The starting design is a 119-residue nanobody modelled against a maltogenic amylase C-terminal domain-containing protein from Pediococcus argentinicus.

Target sequence (possibly one domain of the protein): MYYSTKTLGELILNLGDFKTSVSELDPKLYLIAHFDDDLSIQDFENRESELKIIFNLGTENSKITLSDFMESTTDIDPKTNLYIQSDTNIRLIFGYHLRGEKLILE

Starting nanobody: QVQLVESGGGLVQPGGSLRLSCAASGFTLSDYDNYWVRQAPGKGPEWLSHMNVNDGSTKYTDSVKGRFTISRDNAKNTLYLQMNSLKPDDTAVYYCVAVKIEGIPLIYWGQGTQVTVSS

Predicted structure:
Amino acid sequence: MYYSTKTLGELILNLGDFKTSVSELDPKLYLIAHFDDDLSIQDFENRESELKIIFNLGTENSKITLSDFMESTTDIDPKTNLYIQSDTNIRLIFGYHLRGEKLILE
Amino acid sequence: QVQLVESGGGLVQPGGSLRLSCAASGFTLSDYDNYWVRQAPGKGPEWLSHMNVNDGSTKYTDSVKGRFTISRDNAKNTLYLQMNSLKPDDTAVYYCVAVKIEGIPLIYWGQGTQVTVSS
Repeated sequence: MYYSTKTLGELILNLGDFKTSVSELDPKLYLIAHFDDDLSIQDFENRESELKIIFNLGTENSKITLSDFMESTTDIDPKTNLYIQSDTNIRLIFGYHLRGEKLILE
Repeated sequence: QVQLVESGGGLVQPGGSLRLSCAASGFTLSDYDNYWVRQAPGKGPEWLSHMNVNDGSTKYTDSVKGRFTISRDNAKNTLYLQMNSLKPDDTAVYYCVAVKIEGIPLIYWGQGTQVTVSS
């Protein structure tokens, strides 16, 4: 997506924008995040009252696919922001890129 | 009125250095999580660095770790990104972002500053 839309909010990838952006991608892609190293997403938590989804990072054995995430989030408010958490550190997700069979959350 | 203004971008040779500044007004940067994010032409946003609101600890994405350093001057209410050993792949528009995570998030970001790394 080109950042020429001129609204500042469009740099932030909420759940609705994420789902639209990935709708044509391979549903078997694995969700991965960088905190220090590439880590698999173990699970996620919906904090509905705060409009937050928090991805919890796991060991290399944890695997959530794009389709798992899409199915599990069907009823969640599309304005929900996406975060990554490791221990007590939490950060906002701004986007993603593809690498092989991985969807890397940014 | 809330504002973040990035500056310090420009044209630099591979291997060179730049220091980006992000001056905030209308709010206090240290009350927010602070980020640097970049976007290259035709690509999605890439987070680069994060300064945690709770303890000031810093994190970096792998591609910039060891080359880029986030810092903040609270007296000037200004965030910095020191960029060393620049590569052509670092060419992008660079944005600073402030996020208040308590409750429903408040998110502010600037207009961006262009960095071009080319011989």

Numbering runs sequentially along each chain and follows no antibody scheme. All structures and binding outcomes here are computational estimates, and none has been measured.

Binder Y35, V37, P45, W47 and V97 gather around F94, which lies on a target strand. Y35 also hydrogen-bonds to the backbone of target L92 and, with W47 and H50, rests against target R91. Binder Q39, P45, Y95, I107 and W109 together cover a hydrophobic patch formed by target L8, L11 and I12, while binder K59 and K65 make salt bridges with target D36. In CDR3, I101 lies against target Y83 and I90 and hydrogen-bonds through its backbone to target K52.

Each mutant is built from, and compared with, the best design so far, called the incumbent.

## Mutant 1: Y35L, G103R, P105K

Y35L in CDR1 is combined with G103R and P105K in CDR3, and predicted binding is greatly reduced. No reliable complex emerges, so the starting design stays. Leucine cannot make the tyrosine's hydrogen bond to target L92, and two positive charges arrive near target K52. Either could contribute.

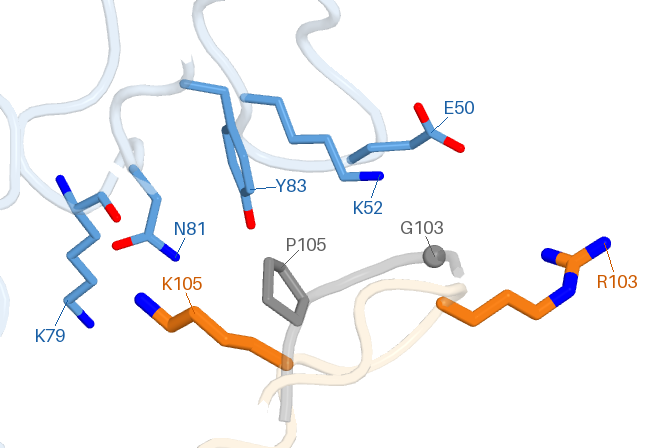
P105K and G103R laid onto the earlier pose near target E50, K52 and Y83, with old side chains gray, new ones orange and target residues blue. Here and below, any dashes link polar atoms that lie close in one sampled model; the text counts only contacts that most of the models share.

## Mutant 2: K100L, I104P, L106K

With K100L, I104P and L106K, all in CDR3, predicted affinity rises, and this mutant becomes the incumbent. Positions 100 and 106 have no persistent target contact before or after. Position 104 goes from grazing target S49 and E50 to grazing only E50. Proline may stiffen the loop, but the contacts do not explain the gain.

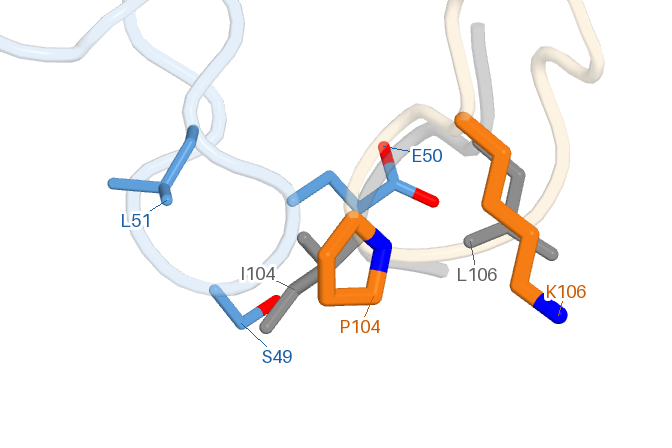
I104P and L106K with target S49, E50 and L51.

## Mutant 3: G103F

G103F, alone in CDR3, has a strongly negative predicted effect. The glycine only brushes target E50 and K52, and the mutant cannot be placed with confidence. In this incumbent's arrangement, the loop may have trouble accommodating a large ring.

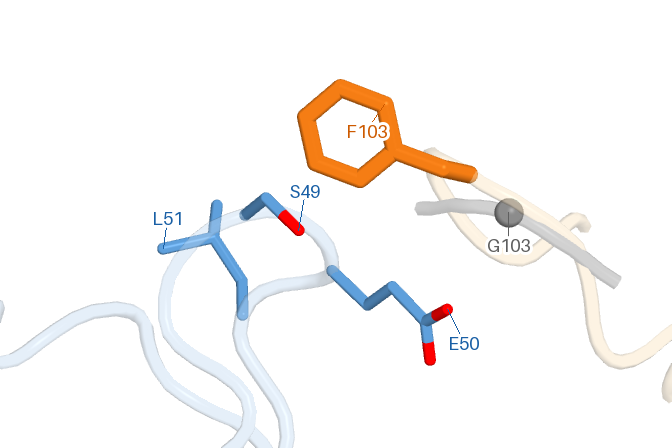
G103F beside target S49, E50 and L51.

## Mutant 4: G103K, I107H

The CDR3 pair G103K and I107H is expected to hurt badly. K103 gives up the glycine's light contacts and finds no lasting partner. H107 keeps the isoleucine's contact with target I12 and adds a hydrogen bond to target N81. That extra bond does not rescue the pair, and the cost cannot be assigned to either substitution.

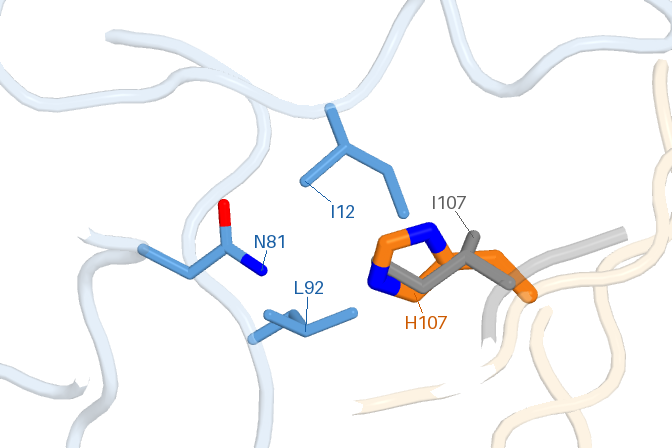
I107H with target I12, N81 and L92.

## Mutant 5: I101E, P104I

I101E and P104I in CDR3 leave predicted binding essentially unchanged, so the incumbent stays. E101 keeps the backbone hydrogen bond to target K52, adds a salt bridge to it and hydrogen-bonds to target Y83, but loses target I90. I104 settles against target E50 and L51.

The pose shifts, however, and binder Y95 and I107 leave target L11 and I12. The new interactions plausibly just offset the lost hydrophobic packing.

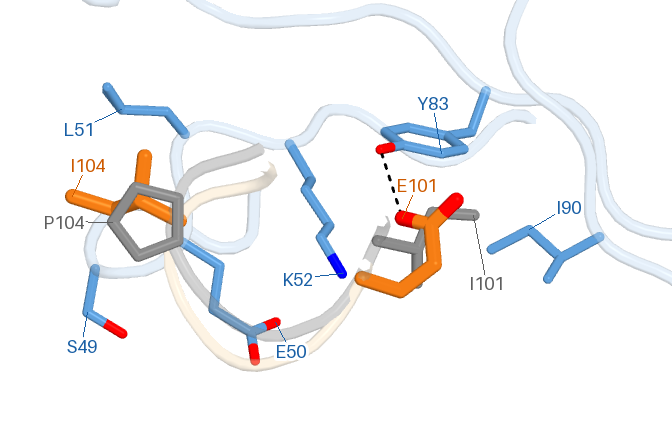
I101E and P104I among target E50, L51, K52, Y83 and I90.

## Mutant 6: Y35F, V97A

When Y35F in CDR1 is paired with V97A in CDR3, predicted affinity falls steeply. F35 still lies against target R91 and F94 but lacks the hydroxyl that bonds to the L92 backbone. Alanine at 97 no longer reaches F94 as valine does. Both losses affect the same part of the target, and either may matter.

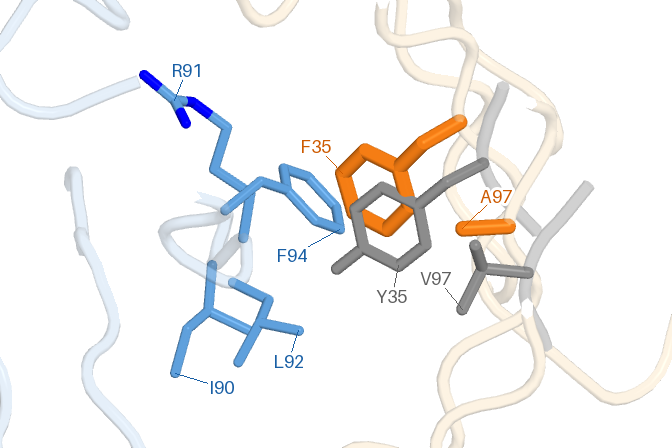
Y35F and V97A facing target R91, L92 and F94.

## Mutant 7: Y35V, H50F, K59Q

Y35V in CDR1 joins H50F and K59Q in CDR2, and the predicted effect is strongly negative. In the incumbent, H50 skims target F35 and I90, and K59 leans on that same phenylalanine. Valine has neither the reach nor the hydroxyl of binder Y35. With no dependable pose for the mutant, the cause remains open.

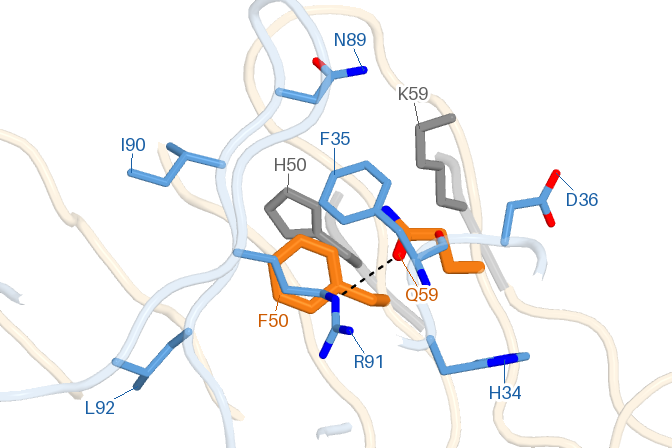
K59Q and H50F near target F35, D36, I90 and R91.

## Mutant 8: I101Y, G103R, P104F

CDR3 takes I101Y, G103R and P104F, and predicted binding is much reduced. Y101 loses the backbone hydrogen bond to target K52 and bonds to the backbone of target L92, while R103 bonds to that of target S49. F104 makes only glancing contact.

In the shifted pose, binder Y35 loses its own bond to L92, and binder P45 and W47 leave target F94 and R91 respectively. The new contacts seem to come at the expense of established ones.

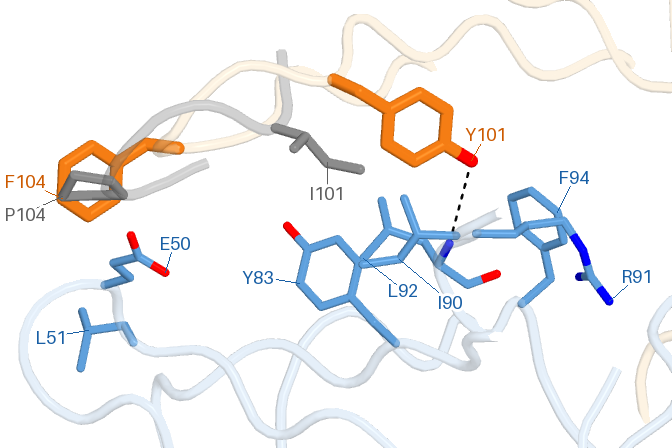
I101Y and P104F with target E50, Y83, R91 and L92.

## Mutant 9: Y35F

On its own, Y35F in CDR1 is expected to hurt severely, and the model no longer settles on a pose. Only a hydroxyl is removed, which points to the hydrogen bond with target L92, or polarity at this spot more generally, as important to this incumbent. This substitution could account for the loss in mutant 6 even without V97A.

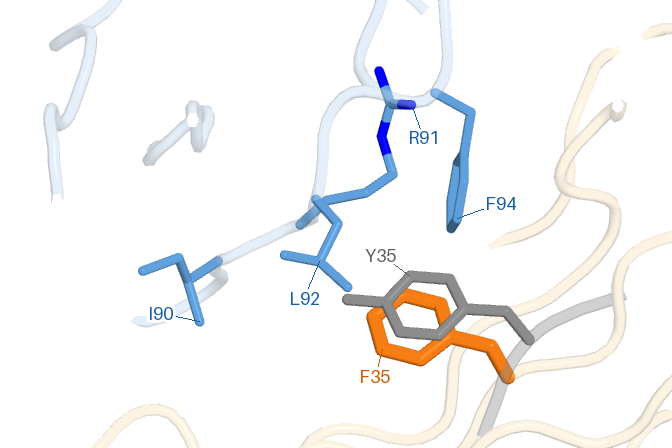
Y35F beside target I90, R91, L92 and F94.

## Mutant 10: Y35N, Y108H

With Y35N in CDR1 and Y108H in CDR3, predicted binding is improved, and both are carried forward. N35 keeps contact with target F94 but gives up R91 and the L92 hydrogen bond, so that bond is not indispensable. Binder W47 and H50 now meet target F35, and H50 bonds to the backbone of target I90, while binder W109 leaves target L11.

A smaller, polar residue at binder position 35 may let its neighbours move closer. Position 108 has no stable target contact in either form, but an indirect contribution cannot be excluded.

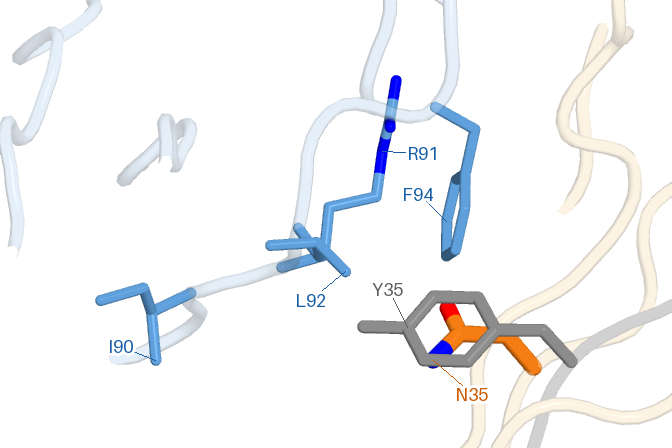
Y35N beside target I90, R91, L92 and F94.

## Mutant 11: G103I

The single CDR3 substitution G103I has a positive predicted effect and gives a new incumbent. In the mutant 10 complex, the glycine makes a backbone hydrogen bond to target K52, whereas isoleucine holds no consistent contact. The pose shifts: binder V99 gains target F94, while binder H50 and I101 lose their hydrogen bonds and binder Y95 leaves target L8.

The benefit is probably indirect, with a branched residue favouring a different loop shape. The earlier substitutions at 103 sit in other backgrounds, so they are not a like-for-like comparison.

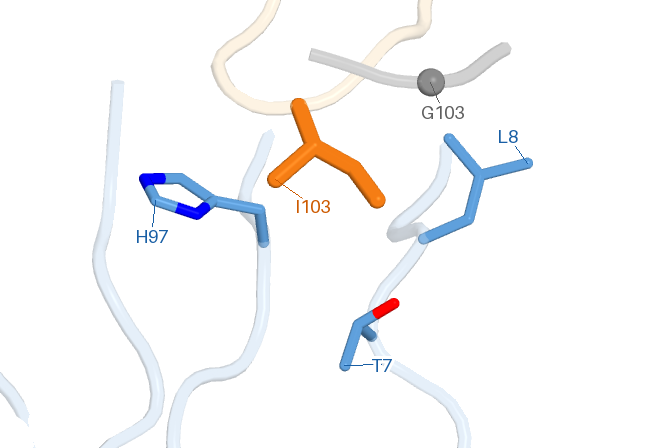
G103I near target T7, L8 and H97, with the old binder laid onto the new pose.

## Mutant 12: P105Y

After P105Y in CDR3, predicted affinity falls sharply and no trustworthy pose is found. The proline has no regular target contact in the incumbent, so lost packing is not an evident cause. Its ring restricts the backbone and may help hold the loop in shape.

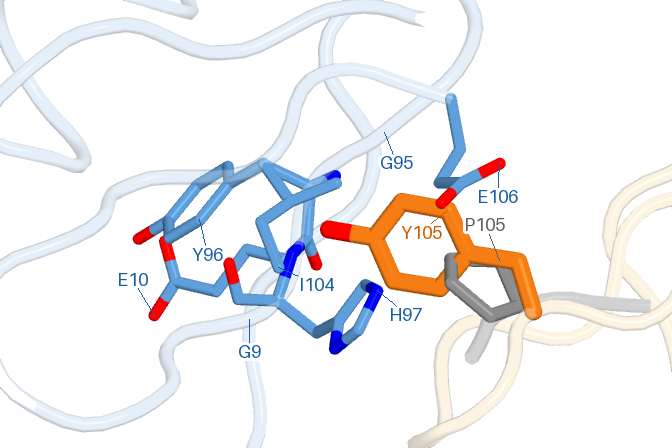
P105Y laid onto the earlier pose near target E10, Y96, H97 and E106.

## Mutant 13: D33N, V99L, I103T

D33N in CDR1 comes with V99L and I103T in CDR3, and predicted binding is heavily reduced. Two previously unengaged positions find partners: N33 grazes target I90, and T103 rests on target E50 and L51, bonding to the E50 backbone. L99, though, loses the valine's contact with target F94 and only brushes L92. That loss is a plausible cause, although it is not isolated.

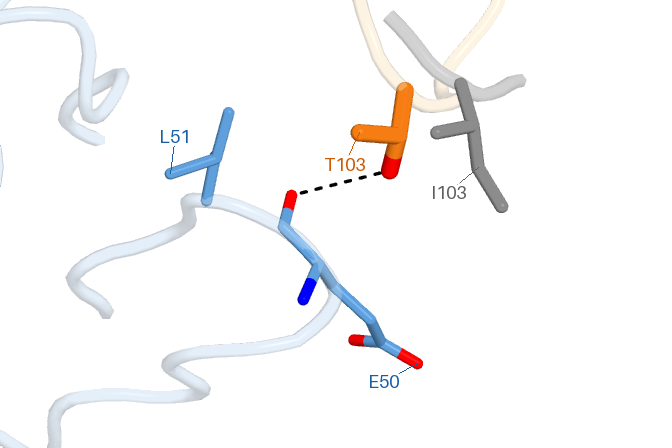
I103T by target E50 and L51, with the old binder superimposed on the new pose.

## Mutant 14: I103F, I107F

Together, I103F and I107F in CDR3 are expected to hurt greatly. Neither isoleucine consistently touches the target in the incumbent, and the mutant's placement is uncertain, so contacts offer no explanation. The bulkier rings might disturb how the loop folds.

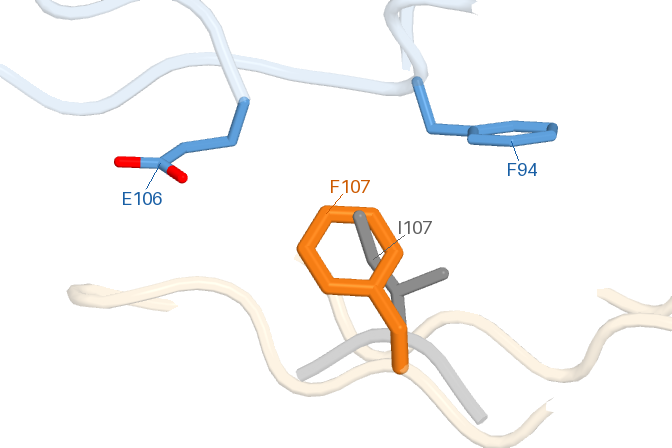
I107F overlaid on the earlier pose near target F94 and E106.

## Mutant 15: N35K, K59R

For N35K in CDR1 with K59R in CDR2, the predicted effect is strongly negative, and no convincing complex forms. K59R conserves charge at a position now without a settled partner. N35K is the likelier cause, since it puts a long, charged side chain where asparagine sits against target F94.

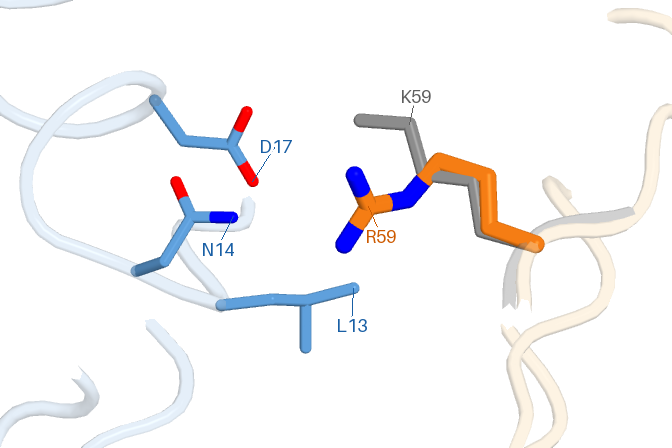
K59R laid onto the earlier pose near target L13, N14 and D17.

## Mutant 16: N35Y, P105S

N35Y restores the original CDR1 tyrosine alongside P105S in CDR3, and predicted affinity falls far below the incumbent's. The binding mode is unresolved. Tyrosine may fit poorly against target F94 in the shifted pose, or serine may loosen a loop that proline restrains.

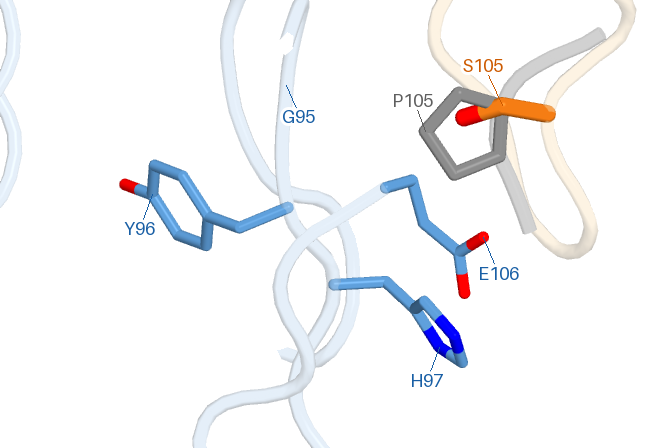
P105S overlaid on the earlier pose near target G95, Y96, H97 and E106.

## Mutant 17: N35Y, I103G, P105S

The reversions N35Y in CDR1 and I103G in CDR3 are combined with P105S, and predicted binding is greatly reduced. The pose shifts and earlier contacts return: binder Y35 bonds to target L92, binder I101 and G103 to target K52, and binder K59 pairs with target D36. S105 adds a hydrogen bond to target Y83, but binder V99 leaves target F94. The polar contacts apparently do not make up for abandoning the incumbent's arrangement.

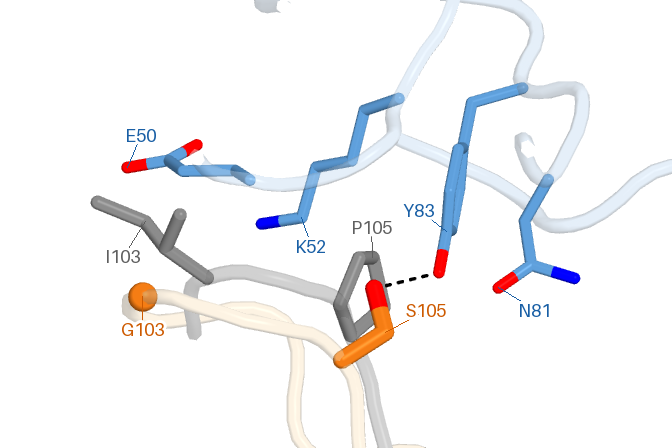
P105S and I103G near target E50, K52, N81 and Y83, with the old binder laid onto the new pose.

## The final design and what the target favours

Mutant 11 is the best design overall, carrying Y35N, K100L, G103I, I104P, L106K and Y108H. Its predicted binding is greatly improved over the start, and its interface is modelled with confidence.

Final nanobody: QVQLVESGGGLVQPGGSLRLSCAASGFTLSDYDNNWVRQAPGKGPEWLSHMNVNDGSTKYTDSVKGRFTISRDNAKNTLYLQMNSLKPDDTAVYYCVAVLIEIPPKIHWGQGTQVTVSS

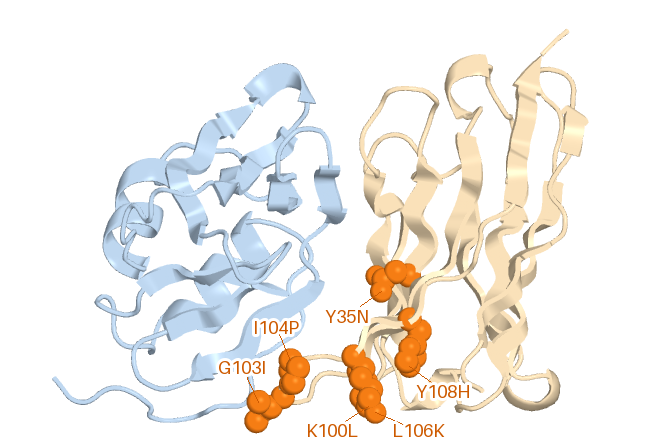
The whole final complex, with the target pale blue, the binder pale orange and the side chains that differ from the start as orange spheres.

The predictions favour a binder that encloses target F94. Binder N35, V37, V97, V99 and W109 carry this interface, offering the ring three compact hydrophobic side chains, a tryptophan and a small neutral amide. V37 and W109 are never varied, and the case for valine at 97 and 99 rests on contacts and combined substitutions.

At binder position 35, the predictions favour an uncharged polar residue: tyrosine over phenylalanine in the early pose, and asparagine in the final one. In CDR3, they favour isoleucine at 103 in the N35 background and proline at 105, probably for loop shape, since neither holds a lasting target contact.

The substitutions to avoid, on these predictions, are purely hydrophobic residues or lysine at 35, phenylalanine or positive charges at 103, and replacements for P105, though many are seen only in combination. Extra hydrogen bonds and salt bridges elsewhere bring no predicted gain when packing around target F94 is lost along the way.